Interviewer: The target is a RelE/ParE family toxin of a type II toxin-antitoxin system, from a Flavobacteriales bacterium.

Target sequence: MAKAVRWTPQAIDSYIEVLAWLRKQWTAKEEQHFVEDVERTVRYIVKFPRGFRSAGHARLREAPIKPYNLLLYRIDPAAIVIIGLFDMRRHPKALRHLKRGWREK

Starting nanobody, numbered sequentially like the target: QVQLVETGGGLVQAGGSLRLSCAASGRGFRLFSMAWFRQAPGTEREFVALINGYGTTNYADSVKGRFVISRDNDKNMAYLQMNSLKSEDTAIYYCGAAISYSDDPRTNEGSYAYWGQGTQVTVSS

Structure prediction before any mutation:
């Protein structure tokens, strides 16, 4: 069975934040391309859950999304859970804290 | 978490029109492609129309030229204007949502993670 894709509330919030920031800096066309990149990456993850780098835990993975973003996700038995989308230049400490909190669980 | 509620269904004469509405609650409406599917008794859900976050649309061949999908991001609403209705349009209509795709052949119900409870449309001859 194909795994369902779920977005945590934190993941939705983080995606909204990235798009709000992009709206200030980029054209609508560039914002659309970013949305398409996120979508393409998630579709790839559904097909190849282990295709991206481990994020320090067996079920936790990170997928780069150009130019400076990481999509953090968890592989569960029945679902791919999107945990967050982070700009590595703006939120490196927040990303580290999220990864650490997950590992301790 | 997205919750979807459909309204606007009812009984209508063949050749008539109805407008369906899908109210979305929760955050991130802009991030979703919104779609309408329909299901007649004894059949699988059939794709009707979709609109992505930037207004790009696709339609099933059976409704093209008669139905118009639209959205209002300020109100978190998606709409399906159904014109020139035929008896074969009789079905329960479901609103679905998925995180947006740039290249979207999404006629498959499995592509959608969030669904409303549906609204009945009945077209009398």
């Amino acid at each position: 069975m194909a795994k369902a894709v779920r977005w945590t509330p934190q993941a939705i919030d983080s995606y909204i934040e990235v798009l709000a920031w992009l709206r200030k800096q980029w054209t609508a066309k560039e914002e659309q391309h970013f949305v398409e990149d996120v979508e393409r990456t998630v579709r790839y993850i559904v097909k190849f859950p282990r295709g991206f780098r481990s994020a320090g835990h067996a079920r936790l993975r990170e997928a780069p999304i150009k130019p400076y973003n990481l999509l953090l996700y968890r592989i569960d038995p029945a679902a791919i859970v999107i945990i967050g989308l982070f700009d590595m230049r703006r939120h490196p400490k927040a990303l580290r804290h999220l990864k650490r909190g997950w590992r301790e669980k | 978490q997205v919750q979807l509620v459909e309204t606007g269904g009812g009984l209508v004469q063949a050749g008539g029109s109805l407008r369906l509405s899908c109210a979305a609650s929760g955050r991130g409406f802009r991030l979703f492609s919104m779609a309408w599917f329909r299901q007649a008794p004894g059949t699988e859900r059939e794709f009707v129309a979709l609109i992505n976050g930037y207004g790009t649309t696709n339609y099933a061949d059976s409704v093209k030229g008669r139905f118009v999908i639209s959205r209002d991001n300020d109100k978190n609403m998606a709409y399906l204007q159904m014109n020139s209705l035929k008896s074969e349009d009789t079905a329960i209509y479901y609103c679905g949502a998925a995180i947006s795709y740039s290249d979207d052949p999404r006629t498959n119900e499995g592509s959608y993670a969030y669904w409303g409870q549906g609204t009945q449309v009945t077209v009398s001859s």

Designer: All structures and binding changes here are predictions from a computational model, not measurements.

Interviewer: What happens with Y101->G and D103->I, both in the binder's CDR3?

Designer: Predicted binding is about the same, so the starting design remains the parent sequence. It has no reliable pose to compare with. In the variant, G101 grazes the target's E39 and V42, and I103 rests against its V5, R43 and V46, without a net benefit.

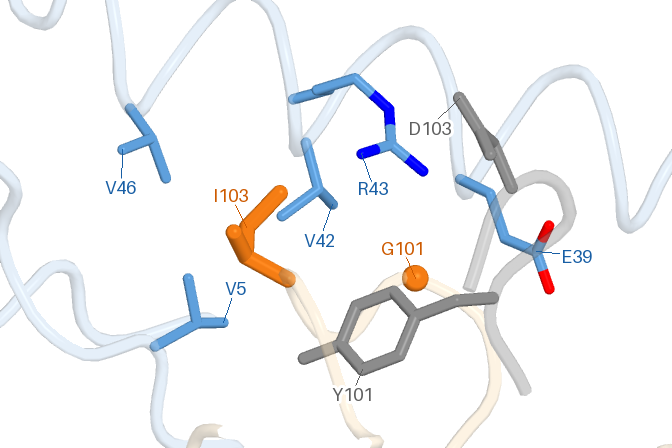
Y101->G and D103->I near target V5, E39, V42, R43 and V46, with old side chains gray, new ones orange and target residues blue. In every panel, a dashed line is a polar contact in that particular model; the text goes by what most predictions agree on, which may be fewer bonds.

Interviewer: And Y114->G, further along CDR3?

Designer: The calculation is roughly indifferent, and the edit is not kept. Neither design docks convincingly, so this says little about what the ring could do in a settled interface.

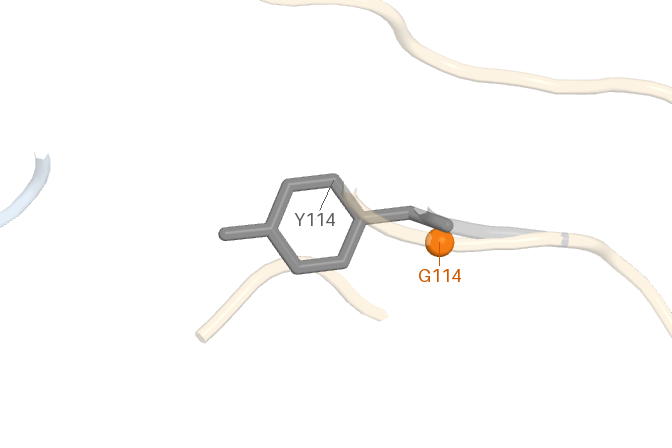
Y114->G, with no target residue close enough to draw.

Interviewer: What about I99->Q in the same loop?

Designer: It is predicted to weaken binding and is dropped. A hydrophobic side chain becomes a polar amide, but with both poses uncertain, no contact explains the loss.

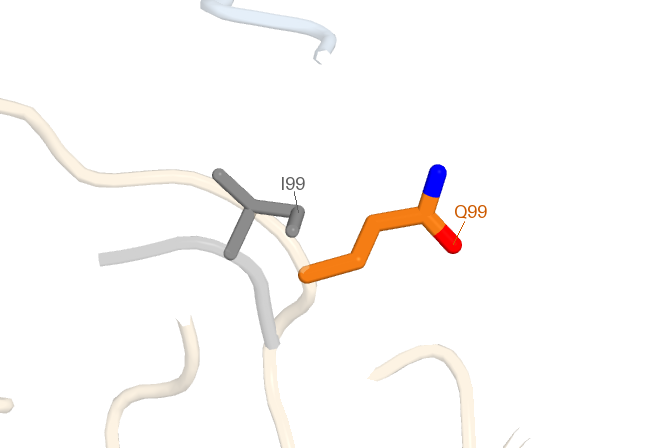
I99->Q, with no target residue near enough to show.

Interviewer: How does S102->K in CDR3 fare?

Designer: It brings a large predicted gain and joins the parent sequence. A defined pose appears, with K102 hydrogen bonding through its backbone to the target's E39. Serine has the same backbone, so the benefit may be indirect: lysine could favor a useful loop shape, or its charge could suit that acidic neighborhood.

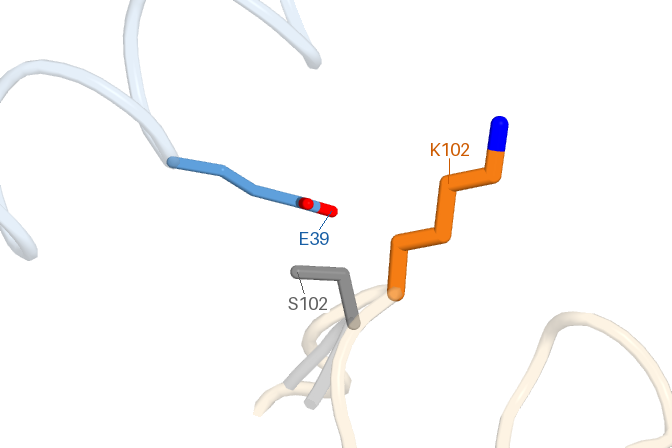
S102->K beside target E39.

Interviewer: What does F32->Y do in CDR1?

Designer: The modelled interaction gets much weaker, so phenylalanine stays. F32 sits against the target's I12, which tyrosine only brushes. The pose shifts, and the binder's Q1, R27 and L31 lose their holds on target D13, I16 and L19. New contacts, including salt bridges from binder R27 to D13 and K102 to E36, do not compensate. The added hydroxyl probably fits poorly against this hydrophobic surface.

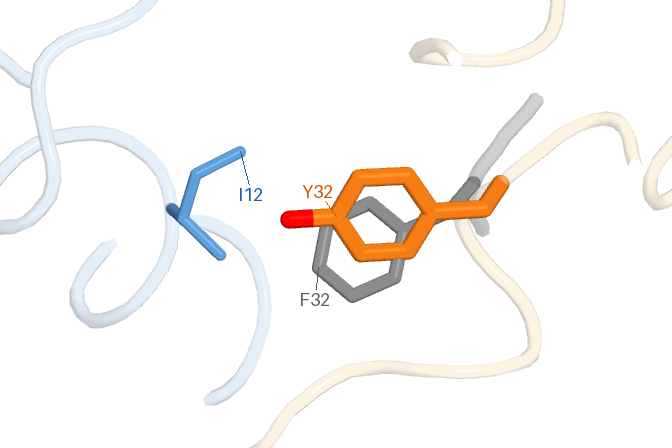
F32->Y beside target I12.

Interviewer: And R27->Y, also in CDR1?

Designer: That is disfavored by the calculation and left behind. Arginine lies against the target's I16, while tyrosine reaches both I16 and R23, and binder L31 picks up target Y15. However, binder S111 loses its hydrogen bond to the backbone of target V5. That lost bond, or the missing charge, may outweigh the extra packing.

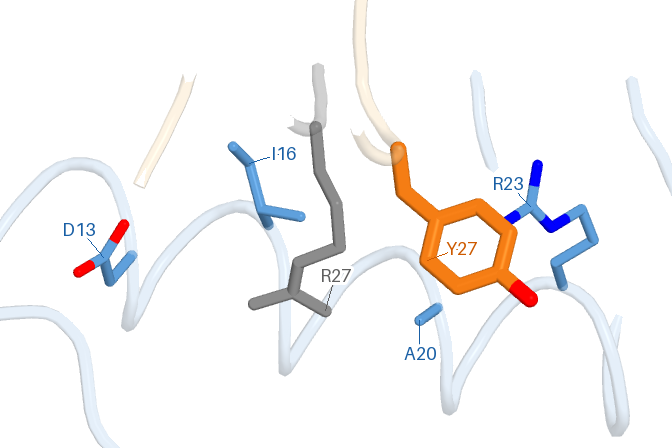
R27->Y among target D13, I16, A20 and R23.

Interviewer: What comes of R30->L in CDR1 with S111->R in CDR3?

Designer: A large predicted loss, and neither is kept. R30 has no stable partner in the parent sequence, whereas S111 bonds to the target's V5 backbone. The variant has no dependable pose. A long, positive side chain may be unwelcome near the target's K3 and R6, but the two edits cannot be separated.

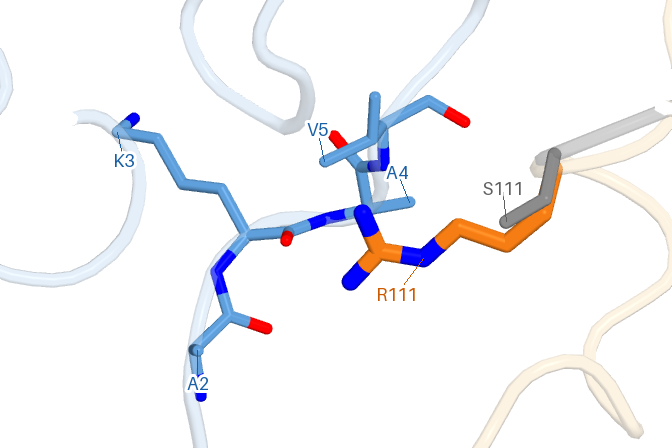
S111->R near target A2, K3, A4 and V5.

Interviewer: How about Y101->H with S111->D, both in CDR3?

Designer: The pair is predicted to strengthen binding, and both enter the parent sequence. Y101 packs against target V5, E39 and V42 and hydrogen bonds to W7. Histidine keeps all that, adding packing on W7 and a hydrogen bond to E39, as its compact ring with polar nitrogens allows. D111 trades serine's bond to V5 for a salt bridge with target R6.

Elsewhere, binder R106 bonds to the V5 backbone, G110's backbone bonds to R6, and L31 meets target Y15, while binder Y54 gives up its bond to E39. Neither edit can take the credit alone.

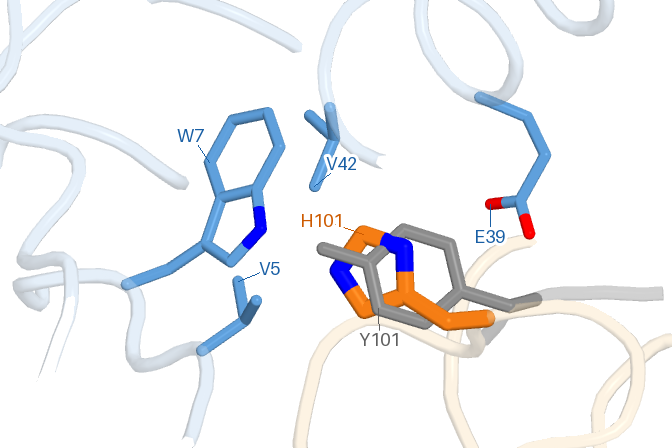
Y101->H among target V5, W7, E39 and V42.

Interviewer: What does the model make of R106->W in CDR3?

Designer: It predicts much weaker binding, so arginine remains. R106 hydrogen bonds to the backbone of V5, in a target strand, while tryptophan finds no lasting contact. A bulky, rigid ring probably cannot reproduce the bond made by flexible arginine.

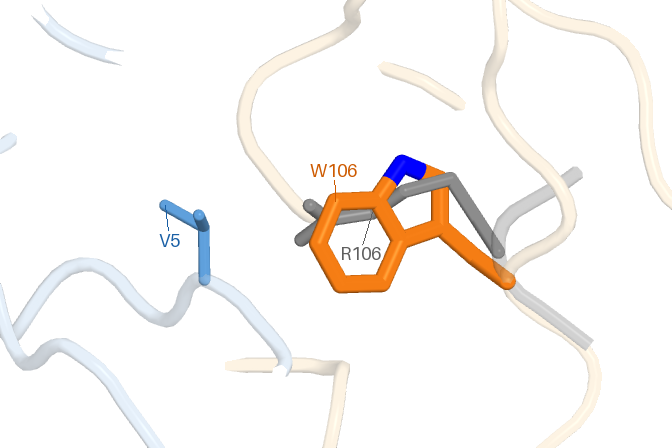
R106->W near target V5.

Interviewer: And G28->N together with F32->Y in CDR1?

Designer: They are strongly disfavored by the calculation and discarded. In the parent sequence, G28 skims the target's I16 and F32 leans on I12, but the variant cannot be placed reliably. Since F32->Y alone gives a large predicted loss in an earlier background, it could account for this, leaving asparagine's effect unknown.

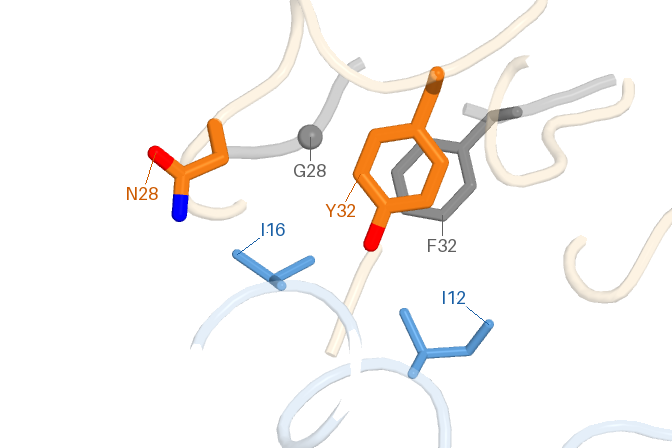
G28->N and F32->Y near target I12 and I16.

Interviewer: What happens when R27->I in CDR1 accompanies D111->E in CDR3?

Designer: The modelled interaction weakens sharply, and the parent sequence stands. Isoleucine extends arginine's contact with target I16 to L19, A20 and R23, and binder Y54 settles against E39. But E111 loses the salt bridge to target R6, and binder Q1, I99 and G110 let go of target D13, Y15 and R6. Glutamate may be too long for the bridge, although either edit could be responsible.

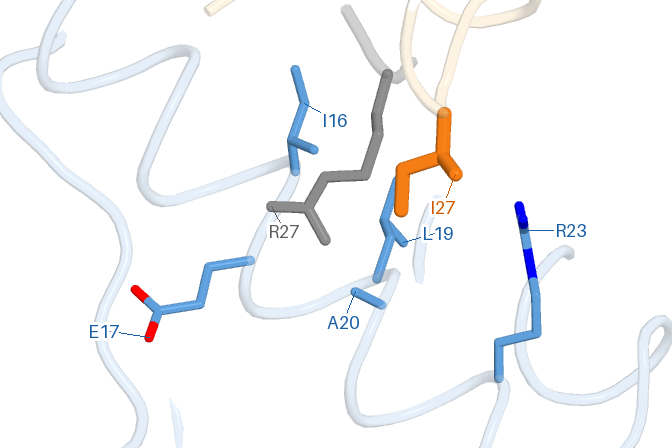
R27->I among target I16, E17, L19, A20 and R23.

Interviewer: How does F32->Y in CDR1 fare alongside H101->L in CDR3?

Designer: The combination is predicted to be very harmful and is not adopted. No trustworthy pose remains to replace F32's contact with target I12 or H101's with V5, W7, E39 and V42. Leucine's side chain cannot form histidine's hydrogen bonds to W7 and E39, but with F32->Y present, its own cost is uncertain.

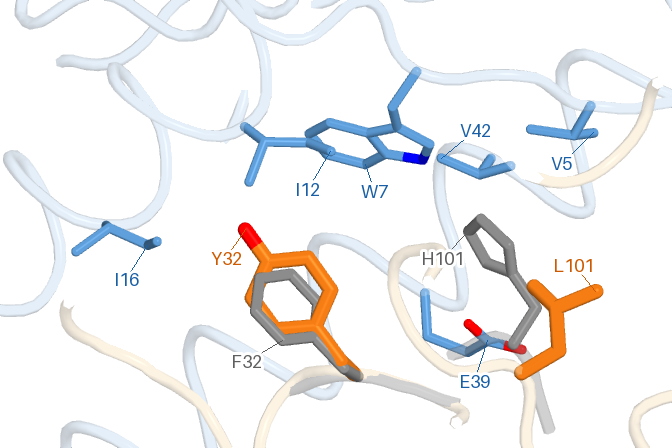
F32->Y and H101->L near target V5, W7, I12, I16, E39 and V42.

Interviewer: What about Y54->L in CDR2?

Designer: The calculation gives a large loss, so tyrosine stays. Y54 only lightly touches the target's E39, leucine makes no consistent contact, and binder R30 even gains a salt bridge to target E31. These contacts do not explain so large a drop.

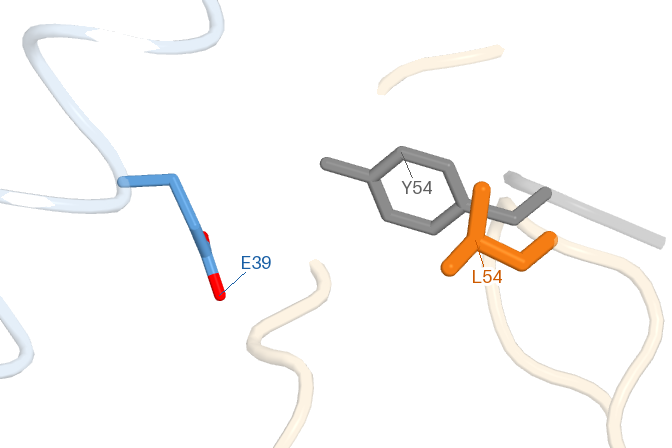
Y54->L near target E39.

Interviewer: And R27->N in CDR1 with Y54->I in CDR2?

Designer: Predicted binding falls steeply, and both are set aside. R27's packing on target I16 and Y54's light touch on E39 give way to an uncertain pose. Other single replacements at each position are also disfavored, so either edit might contribute.

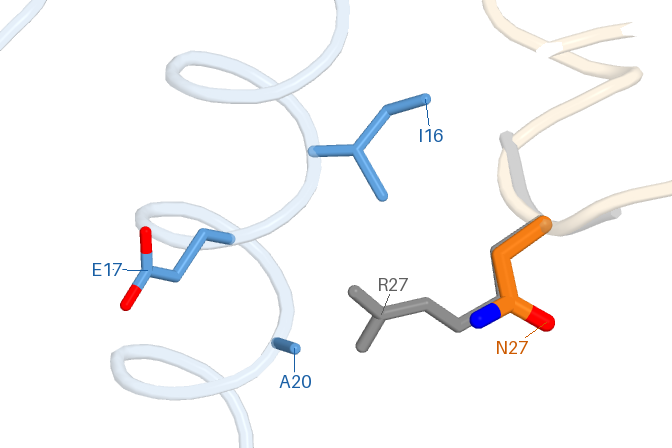
R27->N near target I16, E17 and A20.

Interviewer: What does G28->R do in CDR1?

Designer: The modelled interaction gets stronger, and R28 becomes part of the parent sequence. Glycine scarcely reaches the target's I16. Arginine packs against it, hydrogen bonds to the backbone of target L19 and forms a salt bridge with E31. Binder F32 now contacts I16 too. Arginine probably suits this spot because its hydrocarbon stem covers a hydrophobic residue while its charged tip reaches polar partners.

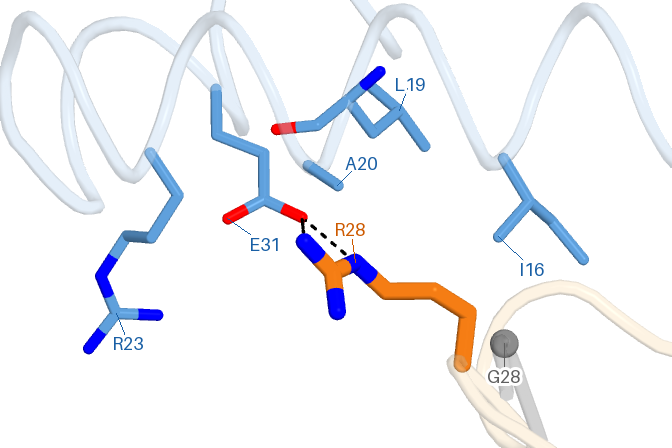
G28->R among target I16, L19, A20, R23 and E31.

Interviewer: How about R28->K with F32->I in that loop?

Designer: Together they are predicted to weaken binding greatly, and neither is retained. Lysine keeps the salt bridge to target E31 and packs on I16 and L19, but lacks the bond to L19's backbone. Isoleucine hardly touches target I12, where phenylalanine covers I12 and I16. Binder H101 and D104 also lose hydrogen bonds to target E39 and V5. New contacts from binder R30, Y54 and A113 do not make up for this, and the blame cannot be divided between the edits.

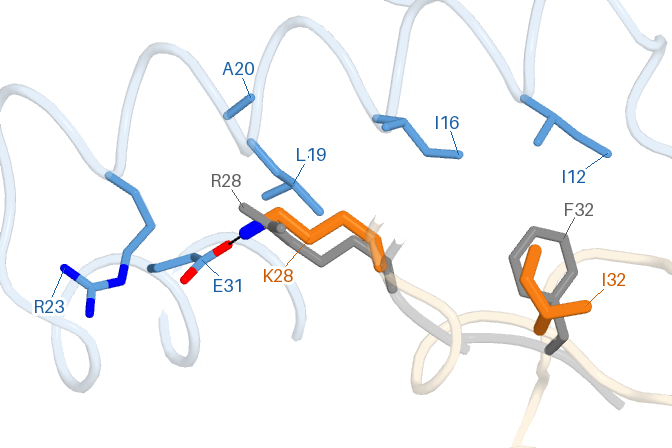
R28->K and F32->I among target I12, I16, L19, A20, R23 and E31.

Interviewer: And Y114->W in CDR3?

Designer: It is heavily disfavored by the calculation, so tyrosine is kept. Both rings sit against the target's P9 and I12. With tryptophan, though, binder H101 loses its bond to target E39, which binder Y54 now engages, and binder D104 loses its bond to the V5 backbone. The larger ring may nudge the rest of CDR3 out of position.

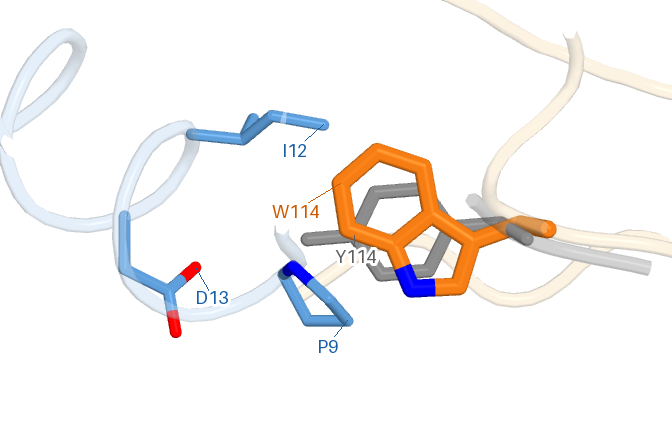
Y114->W beside target P9, I12 and D13.

Interviewer: Which design comes out best overall?

Designer: The one carrying G28->R, Y101->H, S102->K and S111->D. It has a confidently modelled interface and far stronger predicted binding than the start.

Final sequence: QVQLVETGGGLVQAGGSLRLSCAASGRRFRLFSMAWFRQAPGTEREFVALINGYGTTNYADSVKGRFVISRDNDKNMAYLQMNSLKSEDTAIYYCGAAISHKDDPRTNEGDYAYWGQGTQVTVSS

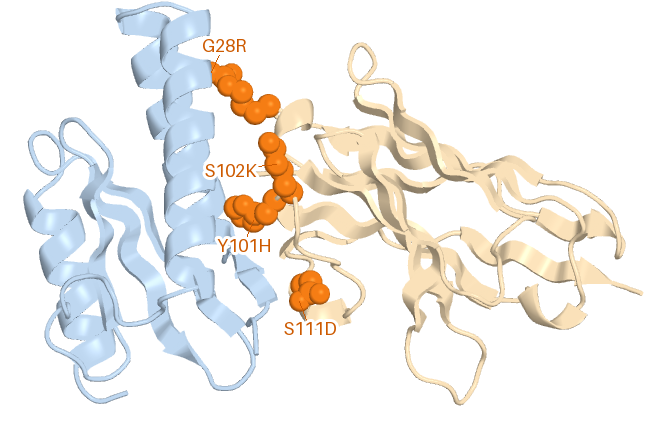
The final complex, with the target pale blue, the binder pale orange and side chains that differ from the start as orange spheres.

Interviewer: What does this target want from a binder?

Designer: The predictions favor hydrophobic cover with well-placed polar contacts around it. The target's helical face at P9, I12, Y15, I16 and L19 is covered by the binder's L31, F32, I99 and Y114, along with the stems of R27 and R28. Phenylalanine is preferred at 32, tyrosine at 114, and arginine at both 27 and 28, the latter reaching target E31.

Along the target's strand at V5 and R6, the favored design offers hydrogen bonds from D104, R106 and G110, and a short acid at 111. Toward target W7, E39 and V42, it places a small, hydrogen-bonding ring at 101, with lysine next door at 102 and D103 pairing with target R43. The evidence for H101 and D111 comes only from combined edits.

The predictions argue against a hydroxyl on the ring at 32, tryptophan at 106 or 114, and glutamine at 99. They also favor keeping Y54, despite its faint contact. Extra packing is not expected to help when it costs hydrogen bonds or salt bridges elsewhere.